Substitutions in a nanobody against an HPr family phosphocarrier protein

A methionine juts from a short helix on the target, with a second helix and a polar loop nearby. The target is an HPr family phosphocarrier protein from Cystobacterineae, possibly one domain of it, and the binder is a nanobody. All structures and binding effects here are model predictions, and experiments might disagree.

Target sequence: MSSESAESEFTILNQLGLHARAAAQLVQLANRCKCDVTLKTDSDDSESVNGKSIMGVLMLAAAQGQVLTVSAVGPGAADCVREIGELIANRFGEAQ

Starting nanobody: QVQLQESGGGLVQAGGSLRLSCAASGRTSSIVEMGWFRQAPGKEREFVATILGDDDSTYYTDSVKGRFTISRDNAKNTVYLQMNSLKPDDTAVYYCAAVLEYYDSDGNLDFEQYWGQGTQVTVSS

Co-folded model of the target and the binder:
Amino acid sequence: MSSESAESEFTILNQLGLHARAAAQLVQLANRCKCDVTLKTDSDDSESVNGKSIMGVLMLAAAQGQVLTVSAVGPGAADCVREIGELIANRFGEAQ
Amino acid sequence: QVQLQESGGGLVQAGGSLRLSCAASGRTSSIVEMGWFRQAPGKEREFVATILGDDDSTYYTDSVKGRFTISRDNAKNTVYLQMNSLKPDDTAVYYCAAVLEYYDSDGNLDFEQYWGQGTQVTVSS
């Protein structure tokens, strides 16, 4: 059993936030990771969602300026969190 | 391109059980995730449970963990939601949802979400 874990917070930068296209990119990246991936936002009592689930990620409805906590447990957890952070920092490839 | 048919809703006493079913038809080979949402009167639709198509991994919202179980018939595109220890707060219209994958004209992977008509679950005290 891997003991690797990682967690970081990233601010949503793109104007449309975690909408369908951005969510697809995040889920594709998370599914390439061997680790478990969970996400939650800083709003309300939001519950954690499975980062590998499209339904879960869309449910977050994370908007521009919200903080997304990305947690991973298992093989490659640190790399997975870093890569997700890079995707967020790059605005999911969107011009805005 | 996919139709979803829910069944199994109804009226039940608190503490009771119900089993919901959702059968998918159409282009079911593209389904990568199926799950359940619910909407109570005056509230927004909320996530309940999902099952991933490739490894049957499941995920539940916290309020139903330990009481609800999602499962799937591997040979068919039918998902079930076993709801035990029902509470009045579980009263809602339950919607089946499916996520289909496709490649757009640029070759990028994308997803489309489909919804069923909903089935009413009413839990009386």
């Amino acid at each position: 059993m891997s003991s690797e874990s990682a967690e970081s917070e990233f601010t949503i930068l793109n104007q449309l936030g975690l909408h369908a296209r951005a969510a697809a990119q995040l889920v594709q990246l998370a599914n390439r990771c061997k680790c478990d991936v969970t996400l939650k936002t800083d709003s309300d009592d939001s519950e954690s969602v499975n980062g590998k689930s499209i339904m879960g990620v869309l449910m977050l409805a994370a908007a521009q300026g919200q903080v997304l906590t990305v947690s991973a447990v298992g093989p490659g957890a640190a790399d997975c969190v870093r890569e997700i952070g890079e995707l967020i920092a790059n605005r999911f490839g969107e011009a805005q | 391109q996919v139709q979803l048919q829910e069944s199994g809703g109804g009226l039940v006493q608190a503490g009771g059980s119900l089993r919901l079913s959702c059968a998918a038809s159409g282009r079911t080979s593209s389904i990568v995730e199926m799950g359940w949402f619910r909407q109570a009167p005056g509230k927004e639709r909320e996530f309940v449970a999902t099952i991933l198509g490739d490894d049957d991994s499941t995920y539940y919202t916290d309020s139903v963990k330990g009481r609800f179980t999602i499962s799937r018939d591997n040979a068919k595109n039918t998902v079930y939601l076993q709801m035990n220890s029902l509470k009045p707060d579980d009263t809602a219209v339950y919607y089946c949802a499916a996520v289909l994958e496709y490649y757009d004209s640029d070759g990028n992977l994308d997803f489309e979400q489909y919804w069923g008509q909903g089935t009413q679950v009413t839990v009386s005290s």

Numbering is sequential along each chain rather than by an antibody scheme. Each round alters the incumbent, the best binder so far, and is judged against it.

Problem: Binder Gly35 in CDR1 grazes target Met55, and Leu109 in CDR3 rests on target Gln28. Is G35T with L109N a predicted upgrade?

Solution: No, a large downgrade, and the starting design stays. No reliable pose emerges. Threonine may crowd a tight spot, or asparagine may give up useful nonpolar surface; the two cannot be separated.

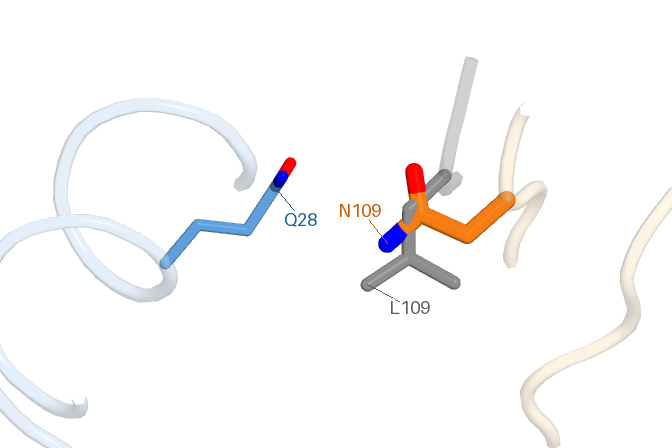
L109N overlaid on the earlier pose beside target Gln28, with the old side chain gray, the new one orange and the target blue. Throughout, dashed lines are the polar contacts of just the one model drawn; the description keeps to bonds found in a majority of the models.

Problem: Binder Tyr59 in CDR2 hydrogen-bonds to the backbone of target Ser48 and Val49 and lies against Val49 and Asn50. Does Y59W leave predicted affinity intact?

Solution: No, it actually increases, and Trp59 is carried forward. It keeps the Ser48 bond and touches target Ser48, Val49 and Met59. The broader ring probably covers this loop better, outweighing lost backbone bonds to Val49 and, from binder Glu33, to target Met55.

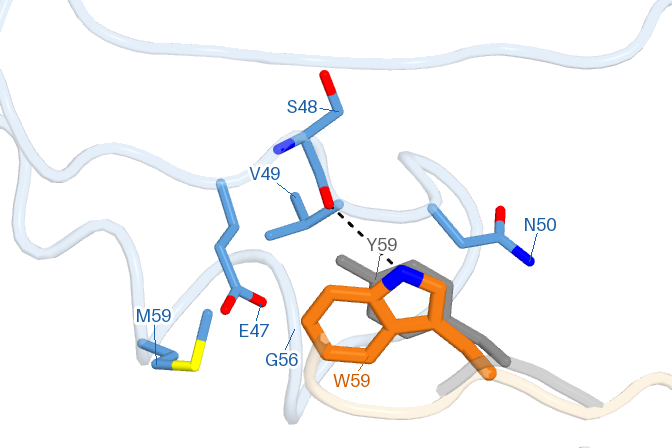
Y59W with target Ser48, Val49, Asn50 and Met59.

Problem: Binder Leu109 leans on target Gln28. Is L109Y a good or bad idea for predicted binding?

Solution: A good idea; it rises, and Tyr109 joins the incumbent. The ring spans target Ala24 and Gln28, plausibly covering more of their helix. Binder Phe111 also gains target Ala20 and Leu58, and Glu33 regains its bond to the Met55 backbone.

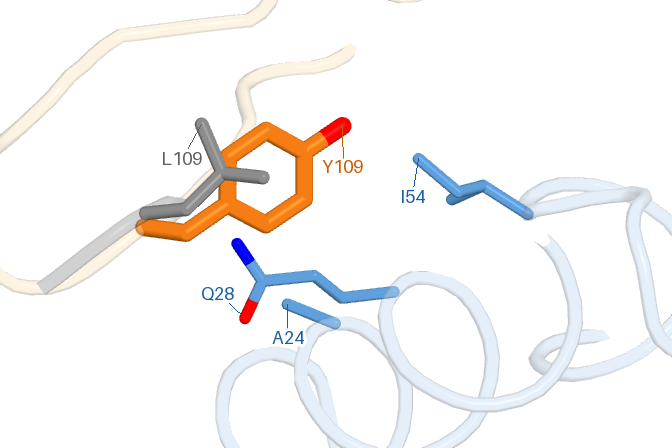
L109Y with target Ala24, Gln28 and Ile54.

Problem: Binder Thr50 in CDR2 only brushes target Ser53 and Met55. Can you tell whether T50L improves or worsens modelled binding?

Solution: It worsens it, so Thr50 stays. Leucine settles against Met55, but binder Trp59 loses its bond to target Ser48, and binder Asp62 its packing on target Glu47. The extra bulk may shift the nanobody away from that loop.

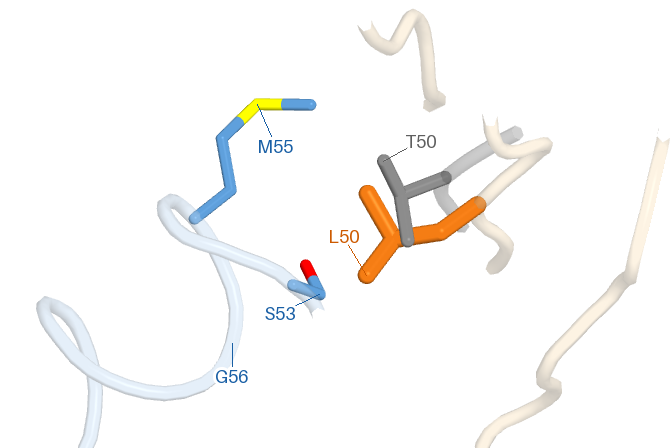
T50L with target Ser53, Met55 and Gly56.

Problem: Binder Glu33 in CDR1 hydrogen-bonds to target Ser53 and the backbone of Ile54 and Met55, while nestling against Ser53 and Met55. Is E33Q a predicted upgrade?

Solution: No, a steep downgrade, with no dependable pose. Glutamine has similar reach but no charge. Backbone NH groups at the start of a helix welcome a carboxylate, which probably explains the preference for glutamate.

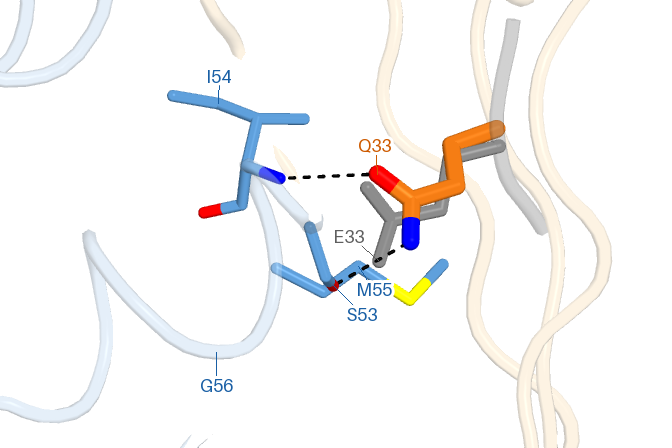
E33Q with target Ser53, Ile54, Met55 and Gly56.

Problem: Binder Tyr109 covers target Ala24 and Gln28. Does Y109P leave predicted affinity intact?

Solution: No, it drops, and Tyr109 stays. Proline touches Gln28 but not Ala24. It likely covers too little of the helix, and may also constrain CDR3.

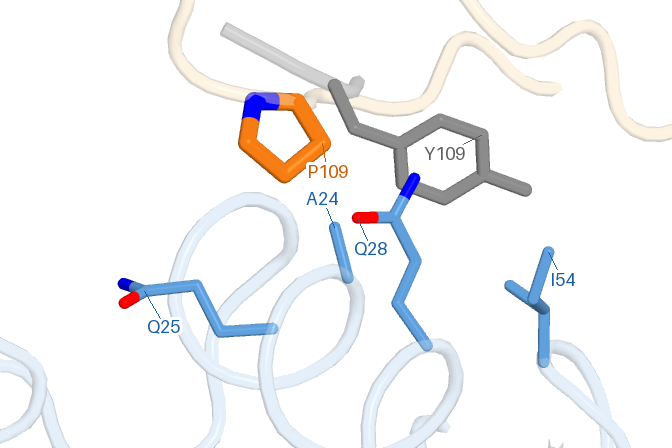
Y109P with target Ala24, Gln25, Gln28 and Ile54.

Problem: Binder Glu33 bonds to target Ser53 and the Ile54 and Met55 backbone. Is E33Y a good or bad idea for predicted binding?

Solution: A very bad idea; the model cannot place the binder with confidence. A bulky, neutral ring presumably cannot reproduce the carboxylate's hydrogen bonds.

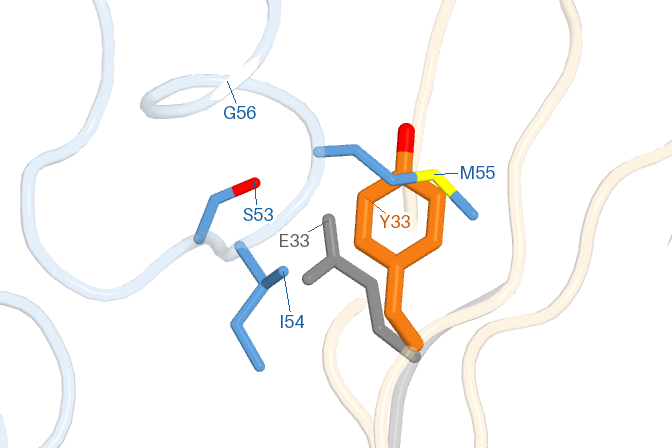
E33Y overlaid on the earlier pose, with target Ser53, Ile54 and Met55.

Problem: Binder Glu33 meets target Ser53, Ile54 and Met55. Can you tell whether E33D improves or worsens modelled binding?

Solution: It worsens it greatly, again without a trustworthy pose, and Glu33 remains. Aspartate keeps the charge but is one carbon shorter, suggesting that reach matters too.

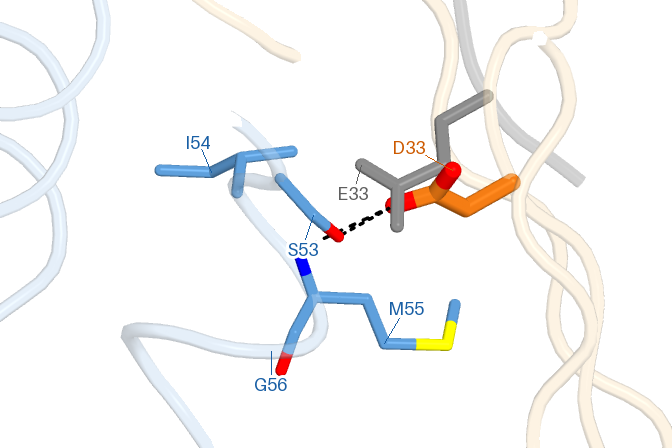
E33D with target Ser53, Ile54, Met55 and Gly56.

Problem: Binder Phe111 in CDR3 sits against target Ala20, Ala24, Ile54 and Leu58. Is F111R a predicted upgrade?

Solution: No, a severe downgrade, and it is dropped. No convincing pose forms, probably because this nonpolar patch offers nothing to offset burying a charge.

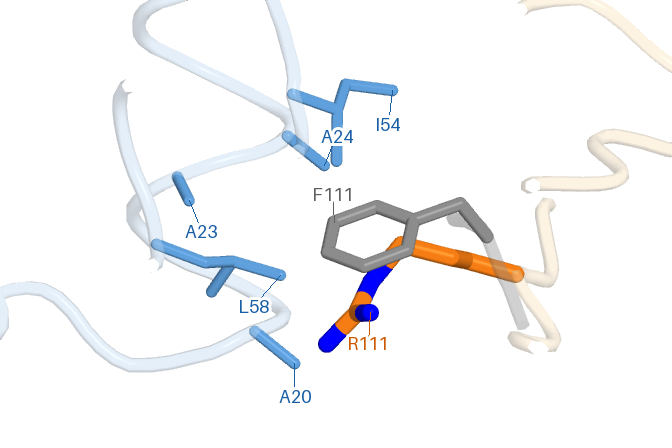
F111R overlaid on the earlier pose, with target Ala20, Ala24, Ile54 and Leu58.

Problem: Binder Met34 in CDR1 makes only glancing contact with target Met55. Does M34I leave predicted affinity intact?

Solution: Yes, roughly intact, and the incumbent stands. Isoleucine is just as marginal a contact, likely because this position faces the nanobody's core. Target Arg21 loses a salt bridge with binder Asp110 and gains contact with binder Asn108.

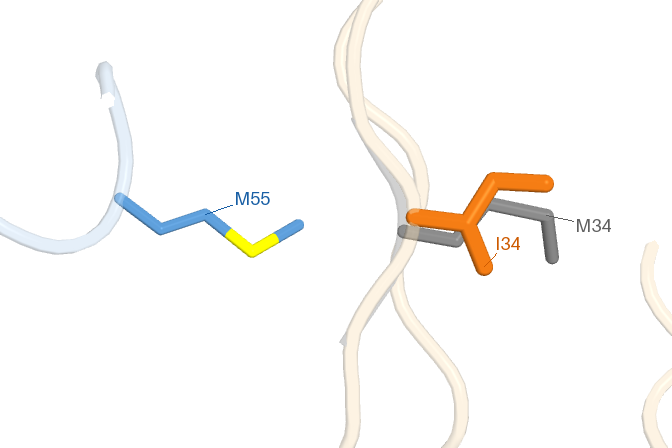
M34I with target Met55.

Problem: In CDR3, binder Val99 touches target Ile54 and Met55, and Phe111 touches target Ala20, Ala24, Ile54 and Leu58. Is V99Q with F111Y a good or bad idea for predicted binding?

Solution: A bad idea; it falls sharply, and neither is kept. Gln99 retains valine's contacts, but Tyr111 loses Ala20 and Leu58, and the salt bridge from binder Asp110 to target Arg21 goes. Both substitutions bring polar groups to a greasy surface, so either could be responsible.

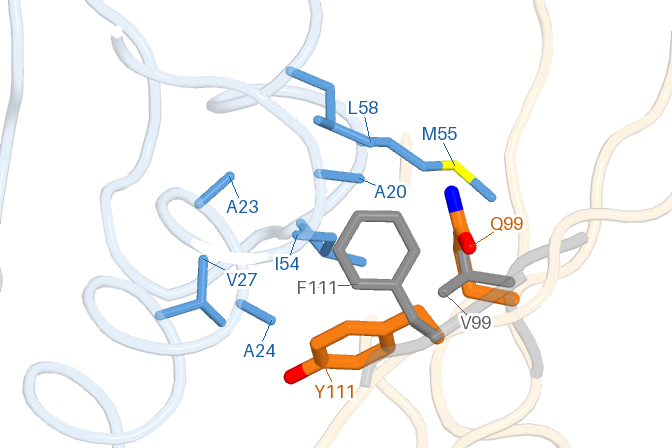
V99Q and F111Y with target Ala20, Ala24, Ile54, Met55 and Leu58.

Problem: In the incumbent, binder Trp59 bonds to the target's Ser48 backbone and lies along Ser48, Val49, Asn50 and Gly56. Can you tell whether W59V improves or worsens modelled binding?

Solution: It worsens it, so Trp59 stays. Valine only skims Asn50. It has no side-chain donor and seems too short to cover the loop.

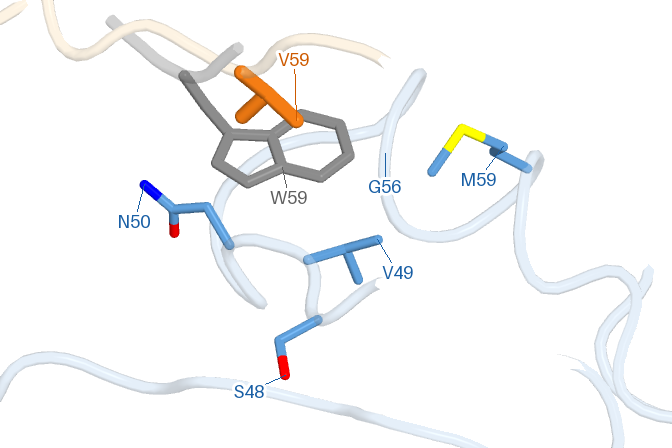
W59V with target Ser48, Val49, Asn50, Gly56 and Met59.

Problem: Binder Asp110 in CDR3 forms a salt bridge with target Arg21, and Phe111 covers target Ala20, Ala24, Ile54 and Leu58. Is D110F with F111Y a predicted upgrade?

Solution: No, a downgrade, and both are dropped. Phe110 finds no lasting partner, and Tyr111 keeps only Ala24 and Ile54. Binder Trp59 loses its bond to target Ser48, and Asp62 lets go of target Glu47. The salt bridge is a doubtful culprit, since M34I loses it at no apparent cost.

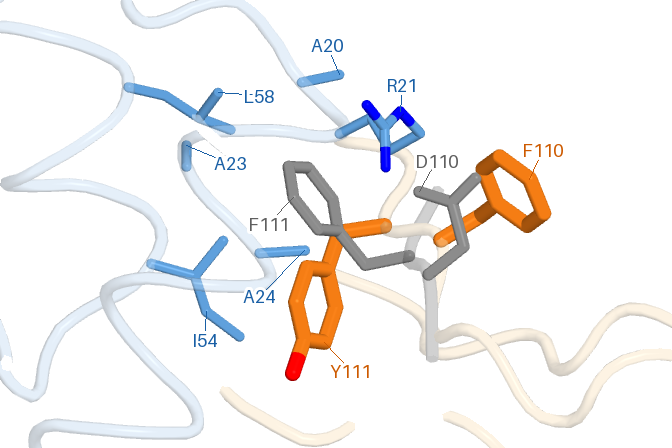
D110F and F111Y with target Ala20, Arg21, Ala24, Ile54 and Leu58.

Problem: Binder Val99 rests on target Ile54 and Met55, while its neighbour Leu100 has no stable target contact. Does V99I with L100Q leave predicted affinity intact?

Solution: No, it actually increases, and both enter the incumbent. Ile99 touches the same residues, and Gln100 stays clear. Isoleucine may fill the space more snugly, or glutamine may suit the loop better; neither is tested alone.

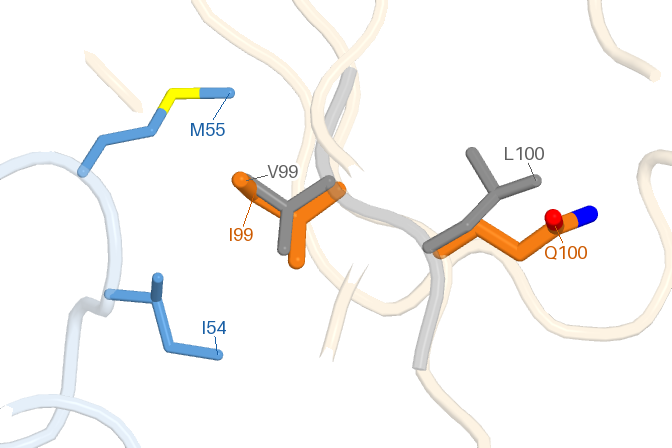
V99I and L100Q with target Ile54 and Met55.

Problem: Binder Ser30 in CDR1 has no persistent contact with the target. Is S30N a good or bad idea for predicted binding?

Solution: Neither, really. It holds steady, and Ser30 stays. Asparagine makes no regular contact either, so the swap probably lies outside the interface.

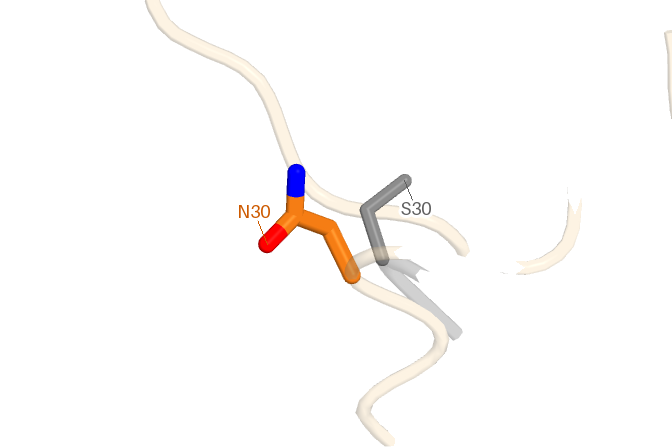
S30N, with no target residue close enough to draw.

Problem: Binder Tyr109 lies on target Ala24 and Gln28, and Phe111 on target Ala20, Ala24, Ile54 and Leu58. Can you tell whether Y109I with F111Y improves or worsens modelled binding?

Solution: It worsens it, and the incumbent stands. Ile109 loses Ala24, while Tyr111 again loses Ala20 and Leu58. Thinner coverage of the helices is a likely cause, though neither substitution can be singled out.

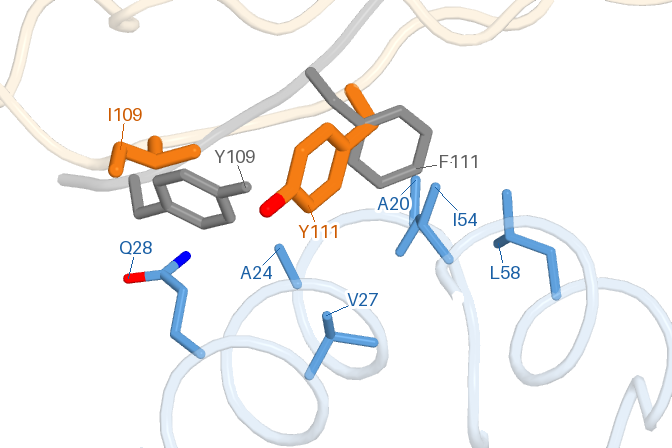
Y109I and F111Y with target Ala20, Ala24, Gln28, Ile54 and Leu58.

Problem: Binder Glu112 in CDR3 makes no sustained target contact. Is E112T a predicted upgrade?

Solution: No, more of a sidegrade, and it is not kept. Threonine also stays off the target. Binder Tyr103 gains a hydrogen bond to target Gln28, with no evident benefit.

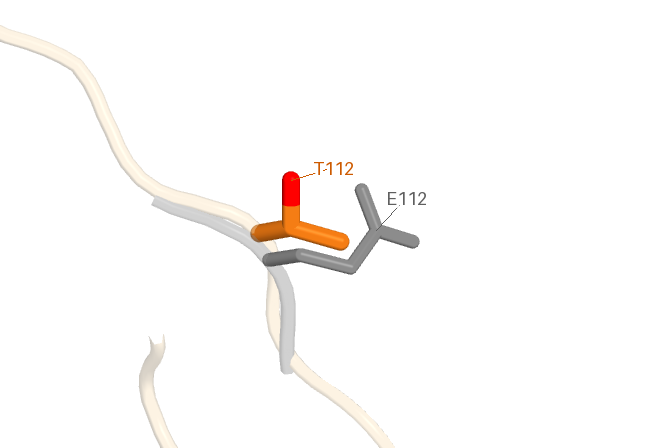
E112T, with no target residue near enough to show.

Problem: Binder Gly53 in CDR2 has no consistent target contact, and Gln113 in CDR3 lightly touches target Met55 and Leu58. Does G53L with Q113M leave predicted affinity intact?

Solution: No, it actually increases, and both are kept. Met113 presses against Met55, while Leu53 makes no firm contact. Added nonpolar packing is a plausible reason, but an effect of Leu53 on CDR2 cannot be excluded.

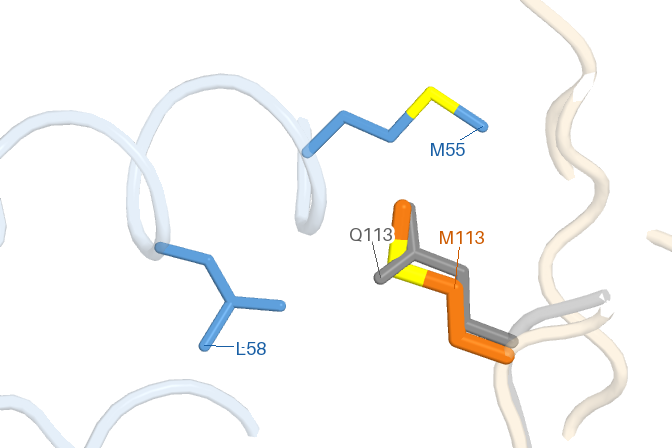
Q113M with target Met55 and Leu58.

This last incumbent is the best overall, carrying G53L, Y59W, V99I, L100Q, L109Y and Q113M. It has a confidently modelled interface and is predicted to bind far better than the start.

Final nanobody: QVQLQESGGGLVQAGGSLRLSCAASGRTSSIVEMGWFRQAPGKEREFVATILLDDDSTWYTDSVKGRFTISRDNAKNTVYLQMNSLKPDDTAVYYCAAIQEYYDSDGNYDFEMYWGQGTQVTVSS

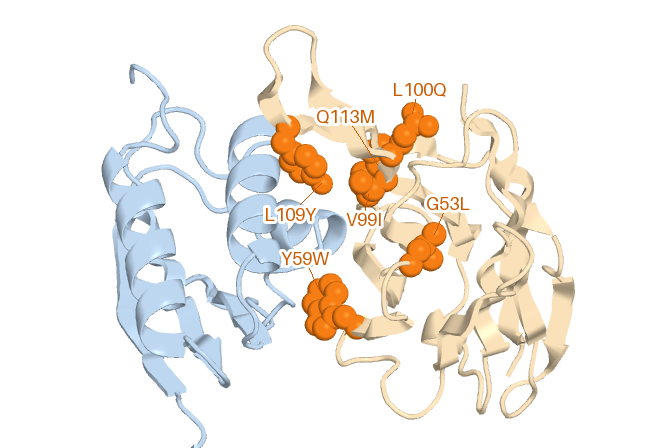
The final complex, with the target pale blue, the binder pale orange and the changed side chains as orange spheres.

What does this target want? The predictions favor glutamate at binder position 33, with both the charge and the length to meet target Ser53 and the Ile54 and Met55 backbone. Around target Ile54, Met55 and Met59 they favor nonpolar side chains: binder Phe37 and Phe47, untested here, and Ile99 and Met113, each introduced alongside another substitution.

They also favor aromatic rings: binder Trp59 along the target's Ser48 loop, Tyr109 across target Ala24 and Gln28, and Phe111 on the patch from target Ala20 to Leu58. They argue against glutamine, aspartate or tyrosine at binder position 33, leucine at 50, small residues at 59 or 109, and arginine at 111. Tyrosine at 111 also looks unfavorable, although it is never tried alone.